# Antibody substitutions against D,D-heptose 1,7-bisphosphate phosphatase

The target is D,D-heptose 1,7-bisphosphate phosphatase from Gammaproteobacteria: MMKVAFLDRDGVINVDNGYVHHRENFVFTEGCTEALQLLEQKGFALIIVTNQSGIGRNYYSEQDYQQLTSWYREQLLQHGIAIAGIYHCPHAPEALCDCRKPAPGLFLQAAAQHDIDFASSIMIGDKQSDAEAATAAGIRHSYLLGPACGASTKKQPQYASLLDCVRNII

The starting antibody Fv, numbered sequentially along each chain: VH: EVKLEESGGGLVQPGGSMKLSCAASGFTGKIPSIDWVRQSPEKGLEWVAEIISNSDSYAIHYAESVKGRFTVSRDDSKSSVYLQMNSLRAEDTGIYYCSGNKLYYWGQGTLVTVSA VL: QVVLTQSPGIMSASPGEKVTITCSASSSVILIYWFQQKPGTSPKLWIYSTEYLLSGVPARFRGSGSGTSYSLTISRMEAEDAATYYCQQSSSDTVTFGGGTKLEIK

Predicted starting complex, target first:
Amino acid sequence: MMKVAFLDRDGVINVDNGYVHHRENFVFTEGCTEALQLLEQKGFALIIVTNQSGIGRNYYSEQDYQQLTSWYREQLLQHGIAIAGIYHCPHAPEALCDCRKPAPGLFLQAAAQHDIDFASSIMIGDKQSDAEAATAAGIRHSYLLGPACGASTKKQPQYASLLDCVRNII
Amino acid sequence: EVKLEESGGGLVQPGGSMKLSCAASGFTGKIPSIDWVRQSPEKGLEWVAEIISNSDSYAIHYAESVKGRFTVSRDDSKSSVYLQMNSLRAEDTGIYYCSGNKLYYWGQGTLVTVSA
Amino acid sequence: QVVLTQSPGIMSASPGEKVTITCSASSSVILIYWFQQKPGTSPKLWIYSTEYLLSGVPARFRGSGSGTSYSLTISRMEAEDAATYYCQQSSSDTVTFGGGTKLEIK
Repeated sequence: MMKVAFLDRDGVINVDNGYVHHRENFVFTEGCTEALQLLEQKGFALIIVTNQSGIGRNYYSEQDYQQLTSWYREQLLQHGIAIAGIYHCPHAPEALCDCRKPAPGLFLQAAAQHDIDFASSIMIGDKQSDAEAATAAGIRHSYLLGPACGASTKKQPQYASLLDCVRNII
Repeated sequence: EVKLEESGGGLVQPGGSMKLSCAASGFTGKIPSIDWVRQSPEKGLEWVAEIISNSDSYAIHYAESVKGRFTVSRDDSKSSVYLQMNSLRAEDTGIYYCSGNKLYYWGQGTLVTVSA
Repeated sequence: QVVLTQSPGIMSASPGEKVTITCSASSSVILIYWFQQKPGTSPKLWIYSTEYLLSGVPARFRGSGSGTSYSLTISRMEAEDAATYYCQQSSSDTVTFGGGTKLEIK
């Protein structure tokens, strides 16, 4: 069974400038490649789970999303980082789908393709809905990225950057 | 453009020693990882060793067939990785490649022949 | 130590034929990589993370599998596909290759 680090895309992998769908606007977060390499060294497979409501809102197409995804996946590969899977919810929030975080559907899609040990897996996101989706899927440990002043919630540890977060994972 | 170039191969007698070099260029920042992979007609591709960079240290791993005889080192000031090969055997004959970033980039290889 | 066993060791295929090369692992692995090598050249990464083709790899190639059983498939053999193919896996401290499959045209 796989031990997985599940990762949100926007605000975790790339700088979140809203509805990022062209590679010209896709900027890796500071320390991202080093953080992902460190997760692999700690024995985690890497899976990305992302809400992409811009598709359902018609701000960009599924093809736009797939072209960007193929590009950044190969950029990570060039740094020696293997993403085992990438799963997205294309729906607008009003669509009442079962895949949009905080529902656990994207995690369950990953489990349909991989033999995942959720109990030993982790989630790193930048929104509470990431942690809620992970908990619903059976993940015990979630981490949030964001300003240190947001550390008022005691449910999940909070870190300023992905690299700082990963350095504190046992 | 990332480039890897092996050098230092040649003919050596069994029990002898040889040092291979891998010169790297085109990486942004320091070289994150280098693997040595050898190839022979009998065995095909065979992983030999790796050196993985993290922070101010390196993780180094060896295949069982070379452990204790081969040593990987690096010199970041020369952008180079080295493979010191001691107690060489006929079975060590092959083309030696250096490969970067978890086998994404490959050099052209250097031939090592261990023969009496 | 994970042992990767490729089958067949050598095969020939006519243009247009479907080709399947298998890679069996002695214990479960997470991801398999495939390399293509032509005579006189270095290996090239061809398929990564089991199923993804590198840019420039023809769409007729497919990677698949899970657990201990993996394959590389060419839907319609072309002459340029003649090469030796290696599967590869990594653990935290070891890297292993399959023994290779030499694919010949005709």

All structures and binding outcomes described here are computed predictions, not measurements.

## H:Y104→D / L:Y48→W

With H:Y104→D / L:Y48→W (H: and L: mark the antibody's heavy and light chains; target residues have no prefix), predicted affinity falls steeply from the starting design, our baseline. H:Y104, in CDR-H3, lies against the helical residues L77 and Q78, while framework residue L:Y48 covers R73 and L77 and hydrogen-bonds to R73. The mutant cannot be placed reliably. Aspartate is probably a poor partner for leucine, though the bulkier tryptophan may contribute.

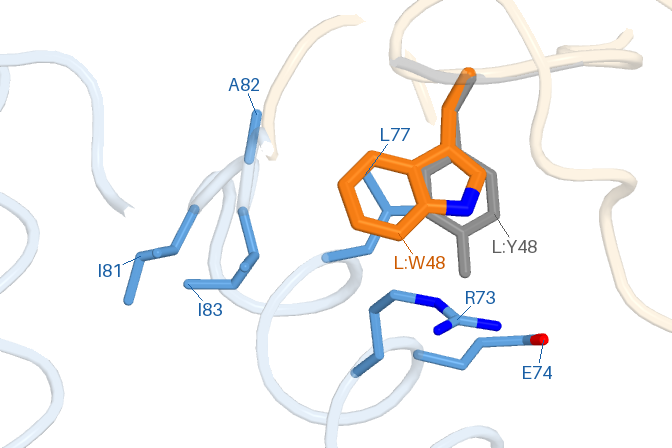
L:Y48→W laid onto the baseline pose near R73 and L77, with the old side chain gray, the new one orange and target residues blue. Dashes in these pictures mark polar contacts in a single prediction; the discussion ignores those that don't recur across predictions.

## L:L31→I / L:Y33→N

The predicted effect of L:L31→I / L:Y33→N, both in CDR-L1, is negative. Isoleucine keeps the leucine's contact with A84 in a target loop, but asparagine gives up the tyrosine's faint touch on A82. So small a difference hardly explains the result; the ring may also support neighboring antibody residues.

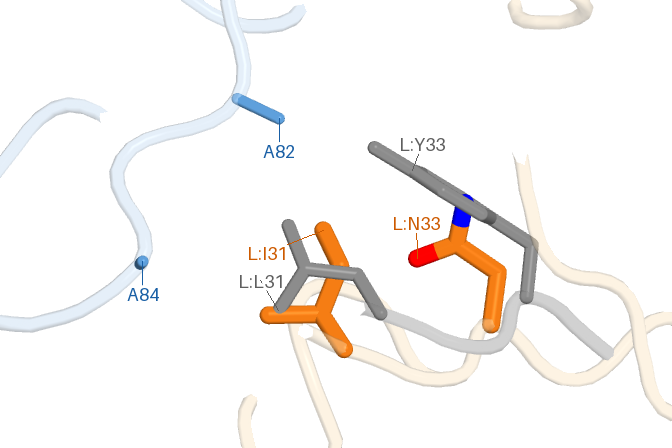
L:L31→I / L:Y33→N beside A82 and A84.

## H:Y104→K / L:I30→M

Predicted affinity falls sharply with H:Y104→K / L:I30→M. Methionine keeps the CDR-L1 contact to M2 hydrophobic in character, whereas lysine replaces the ring over L77 and Q78 with a flexible, charged chain. No dependable complex emerges, and I suspect the lysine more.

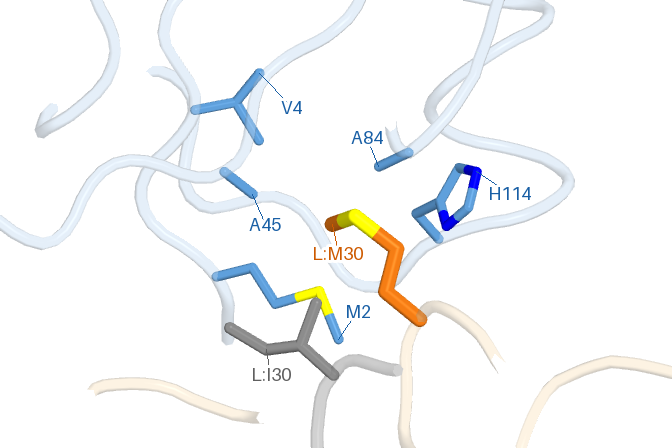
L:I30→M near M2, A45 and A84.

## H:Y104→Q / H:Y105→F

H:Y104→Q / H:Y105→F has a strongly negative predicted effect. H:Y105 only grazes Q78 in the baseline, so H:Y104 has more contact to lose. The binding mode becomes uncertain even with a neutral replacement, suggesting that charge is not the whole problem at H:104.

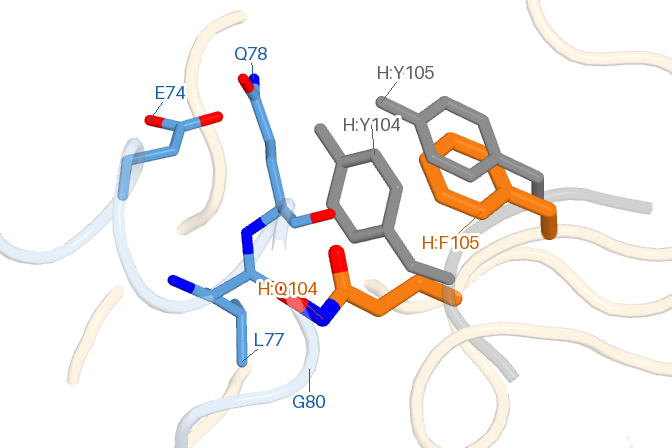
H:Y104→Q / H:Y105→F beside L77 and Q78.

## H:N101→S / H:K102→G

For H:N101→S / H:K102→G, predicted affinity falls a long way. In the baseline, these CDR-H3 residues hold the end of a target helix: H:N101 hydrogen-bonds to the Q78 backbone and touches H79, and H:K102 rests against G80. The mutant has no trustworthy placement. Serine may be too short to reach, and glycine both removes a side chain and could loosen the loop.

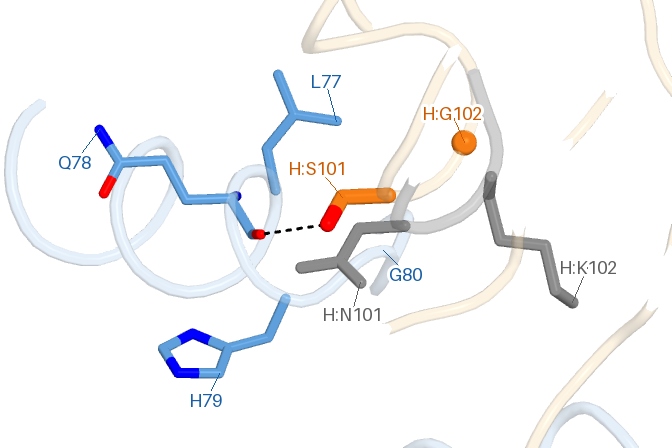
H:N101→S / H:K102→G near Q78, H79 and G80.

## H:Y104→F / L:Y52→F

H:Y104→F / L:Y52→F removes only the hydroxyls, yet the predicted effect is heavily negative. H:F104 still meets L77 and Q78, and L:F52 in CDR-L2 still meets R73, but nearby L:Y48 loses its hydrogen bond to R73. The contacts barely account for such a drop, though polar ring tips plausibly suit these glutamine and arginine neighbors.

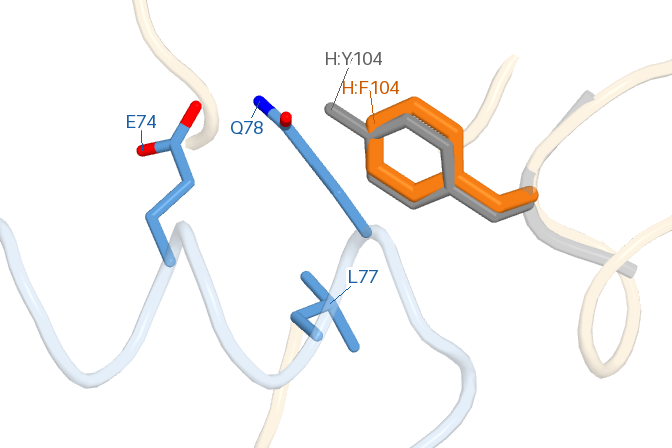
H:Y104→F beside E74, L77 and Q78.

## H:N54→L / L:Y48→E

Under H:N54→L / L:Y48→E, predicted affinity falls severely. H:N54 in CDR-H2 only brushes Q41, while L:Y48 engages both R73 and L77. Glutamate might seem a natural partner for arginine, but it offers L77 no ring and brings negative charge near E74. That remains conjecture, since the mutant's position on the target is unresolved.

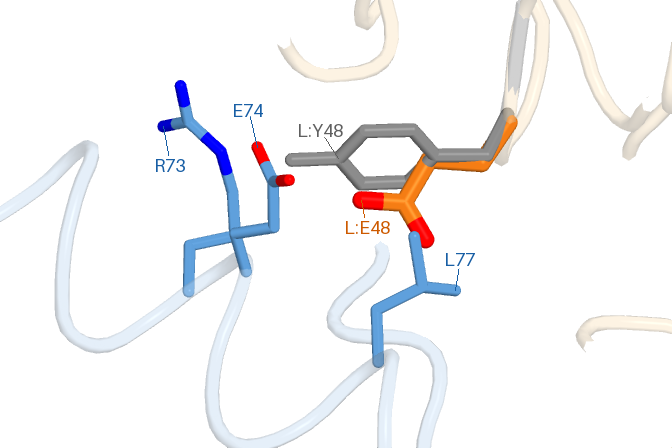
L:Y48→E laid onto the baseline pose near R73, E74 and L77.

## H:S53→K / L:I30→F

With H:S53→K / L:I30→F, predicted affinity rises. Where isoleucine reached only M2, L:F30 also contacts A45, A84 and H114, a largely nonpolar patch suited to a broad, flat ring. In CDR-H2, a marginal contact with Q41 becomes a hydrogen bond from the H:K53 backbone, which needs no lysine charge. The phenylalanine is the more persuasive explanation, although neither substitution is tested alone. Both enter the baseline.

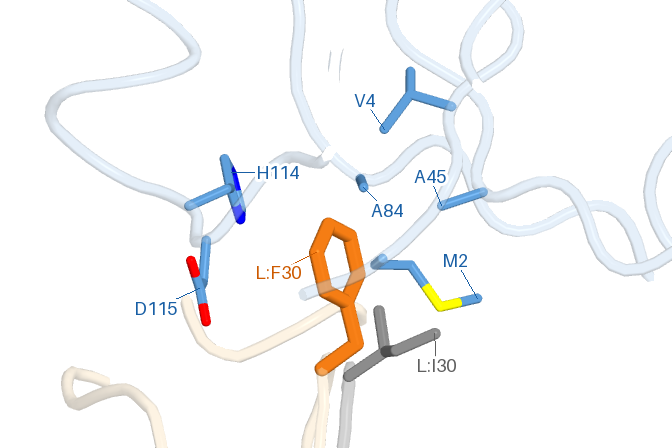
L:I30→F among M2, A45, A84 and H114.

## H:Y104→F / L:F30→W

The predicted effect of H:Y104→F / L:F30→W is strongly negative. Tryptophan keeps the phenylalanine's partners and adds V4, so a wider footprint is no guarantee of improvement. H:F104 stays against L77 and Q78 but cannot make the hydrogen bond to Q78 that tyrosine forms in this baseline. That lost hydroxyl is a likely cause, though tryptophan could also crowd its site.

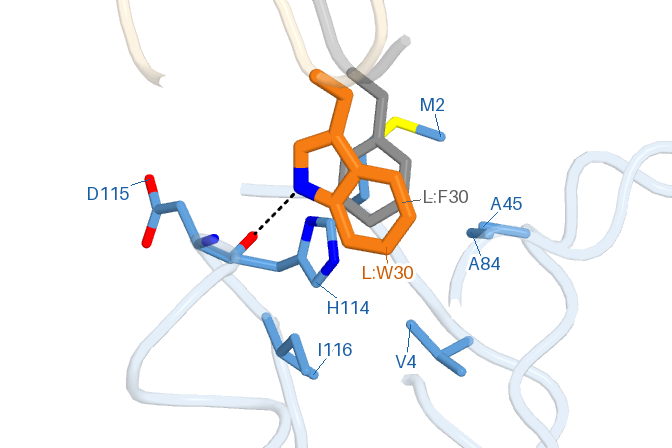
L:F30→W among M2, V4, A45, A84 and H114.

## H:Y105→F / L:F30→L

Predicted affinity falls markedly for H:Y105→F / L:F30→L. H:Y105, now resting against Q78, loses its hydroxyl, and L:30 loses the ring spanning M2 to H114. The complex is too uncertain to read new contacts from, but leucine probably covers too little of that patch.

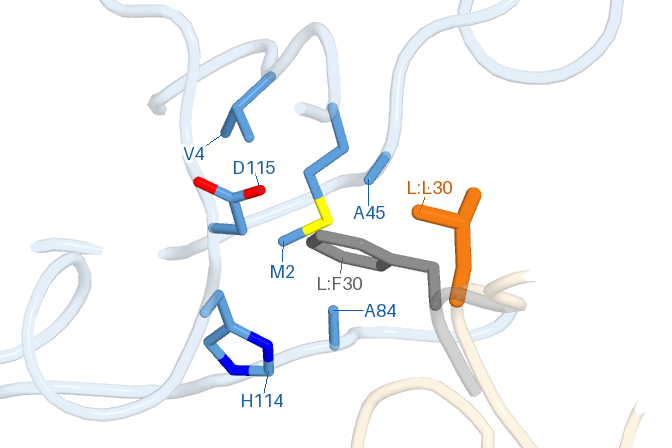
L:F30→L near M2, A45, A84 and H114.

## H:Y105→N / L:Y48→W

H:Y105→N / L:Y48→W gives a large negative predicted effect, with no settled binding mode. Asparagine removes a ring from Q78, while tryptophan enlarges the one over R73 and L77 and drops the hydroxyl that bonded to R73. Both disturb the same target helix, and their shares cannot be separated.

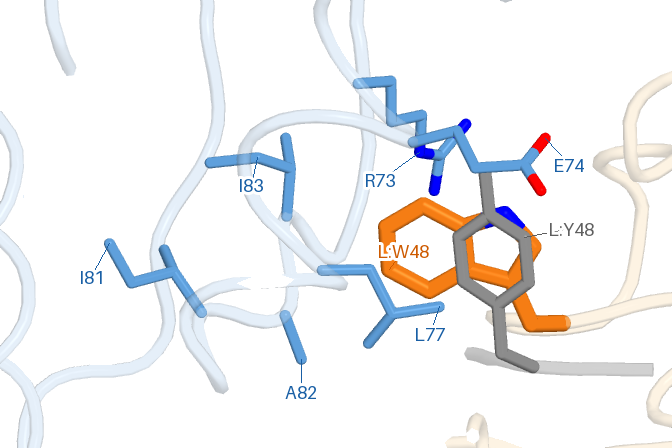
L:Y48→W near R73, L77 and A82.

## H:P32→Y / H:D56→Q

With H:P32→Y / H:D56→Q, predicted affinity rises substantially. The CDR-H1 proline scarcely reached Q37; tyrosine lies against Q37 and G80 and hydrogen-bonds to Q41, and H:I52 regains contact with Q41. A ring with a polar tip suits this glutamine-rich surface. Position H:56, in CDR-H2, has no persistent contact before or after, so tyrosine probably drives the gain, although removing a charge could help. L:Y48 loses its hydrogen bond to R73, which therefore seems dispensable. Both substitutions are carried into the baseline.

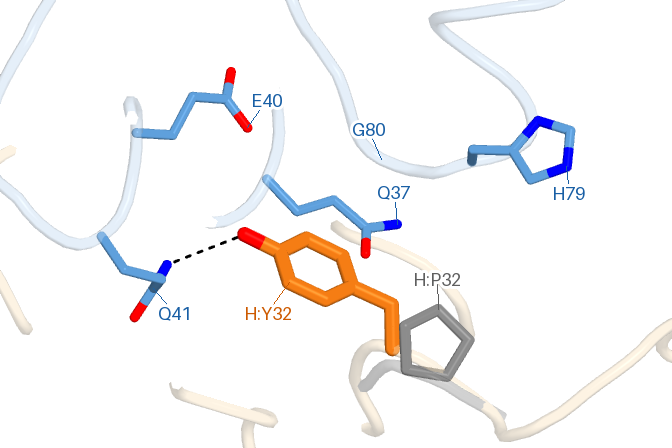
H:P32→Y beside Q37, Q41 and G80.

## H:K102→Y / L:F30→H

Predicted affinity falls steeply with H:K102→Y / L:F30→H, and the antibody has no convincing placement. Tyrosine puts a rigid ring where lysine met G80, which H:Y32 now also touches, so crowding is possible. Histidine is smaller and more polar than phenylalanine, probably a poorer match for M2, A45 and A84.

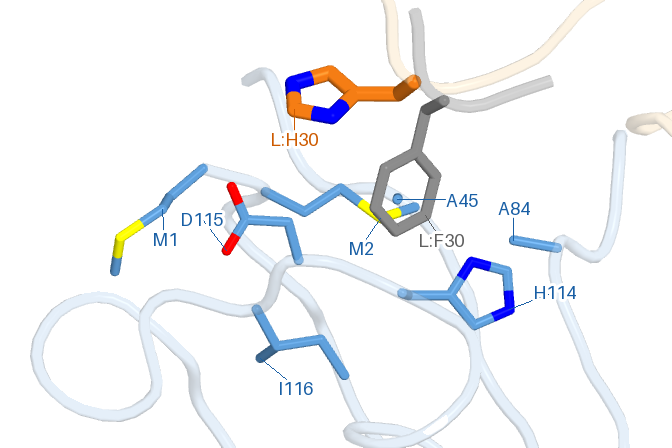
L:F30→H near M2, A45, A84 and H114.

## H:Y104→K / L:Y52→D

For H:Y104→K / L:Y52→D, the predicted effect is very negative. In this baseline each tyrosine supplies both surface contact and a hydrogen bond, H:Y104 to Q78 and L:Y52 to R73. The mutant cannot be positioned with any certainty, so nothing shows that aspartate pairs with R73, and any such attraction does not appear to offset the lost rings.

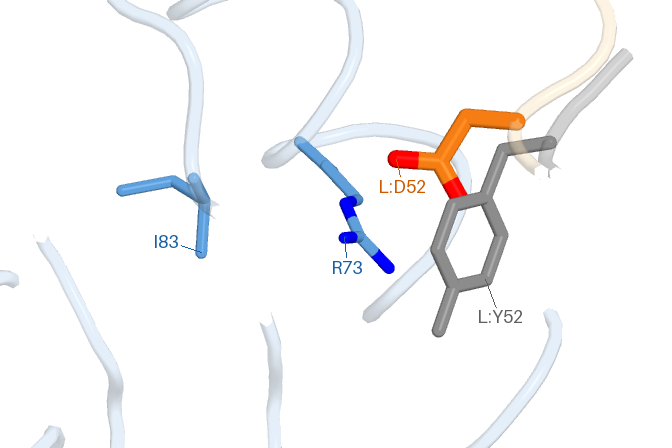
L:Y52→D laid onto the baseline pose near R73 and I83.

## H:Y105→F / L:Y48→W

H:Y105→F / L:Y48→W makes predicted affinity fall. H:F105 sits more firmly against Q78 than the tyrosine did, and L:W48 adds A82 to R73 and L77. CDR-H2 also shifts: H:S55 hydrogen-bonds to E34 and H:Q56 reaches L38 and R167, while H:I52 leaves Q41. These contacts give no clear reason for the decline, though the larger ring may tilt the antibody unfavorably.

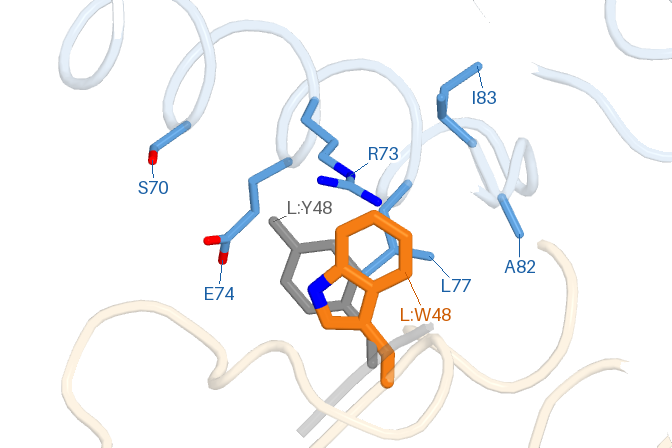
L:Y48→W beside R73, L77 and A82.

## L:Y48→H / L:S49→T

Predicted affinity is essentially unchanged by L:Y48→H / L:S49→T, and the baseline stays. Histidine preserves the contacts with R73 and L77, suggesting that a smaller ring can serve here. In CDR-L2, the serine's hydrogen bond to the I83 backbone gives way to one from threonine to R73, and H:Y32 gains a bond to the Q37 backbone. The exchanges seem to balance.

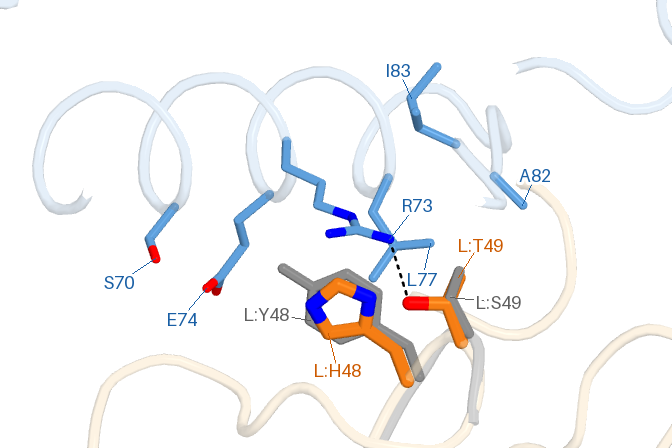
L:Y48→H / L:S49→T near R73, L77 and I83.

## L:F30→L / L:S55→R

The predicted effect of L:F30→L / L:S55→R is negative. Leucine retains only M2, surrendering A45, A84 and H114. In CDR-L2, arginine keeps the backbone hydrogen bond to E74 but loses the one made by the serine side chain, and forms no salt bridge. H:Y32 also leaves G80, and L:S49 loses its bond to I83. New contacts from H:N54 to Q37 and from H:Q56 to L38 and R167 apparently do not compensate.

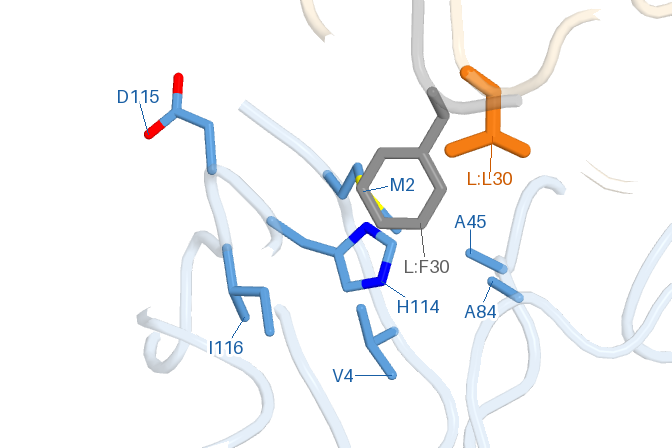
L:F30→L near M2, A45, A84 and H114.

## What this target wants from a binder

The best design combines H:S53→K / L:I30→F with H:P32→Y / H:D56→Q. Its predicted affinity is far above that of the starting design, and its interface is modelled with confidence.

Its sequence is: VH: EVKLEESGGGLVQPGGSMKLSCAASGFTGKIYSIDWVRQSPEKGLEWVAEIIKNSQSYAIHYAESVKGRFTVSRDDSKSSVYLQMNSLRAEDTGIYYCSGNKLYYWGQGTLVTVSA VL: QVVLTQSPGIMSASPGEKVTITCSASSSVFLIYWFQQKPGTSPKLWIYSTEYLLSGVPARFRGSGSGTSYSLTISRMEAEDAATYYCQQSSSDTVTFGGGTKLEIK

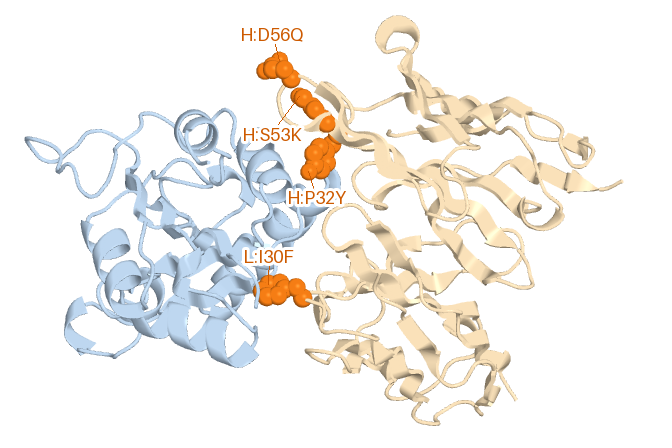
The whole final complex, with the target pale blue, the antibody pale orange and side chains that differ from the start as orange spheres.

The predictions favor aromatic cover along the helix bearing R73, L77 and Q78, with hydrogen bonds at its polar edges. Keep tyrosine at H:104 and L:52; every mutant that replaces H:Y104 fares far worse, even with phenylalanine. L:48 appears to need a moderately sized ring, either tyrosine or, alongside L:T49, histidine, with L:L45 adding nonpolar contact to L77. Small polar side chains suit L:S55 at E74, L:S49 at the I83 backbone and H:N101 at the Q78 backbone, while H:K102 rests on G80.

On the flanks, the predictions favor phenylalanine at L:30 to span M2, A45, A84 and H114, with L:L31 beside it, and tyrosine at H:32 to engage Q37, Q41 and G80, supported by H:I52.

They argue against trading interface rings for charged side chains, shortening H:N101 and H:K102 together, placing tryptophan at L:48, or making L:F30 smaller or larger. Because the substitutions come in pairs, these preferences are inferences, firmest where the same pattern recurs with different partners.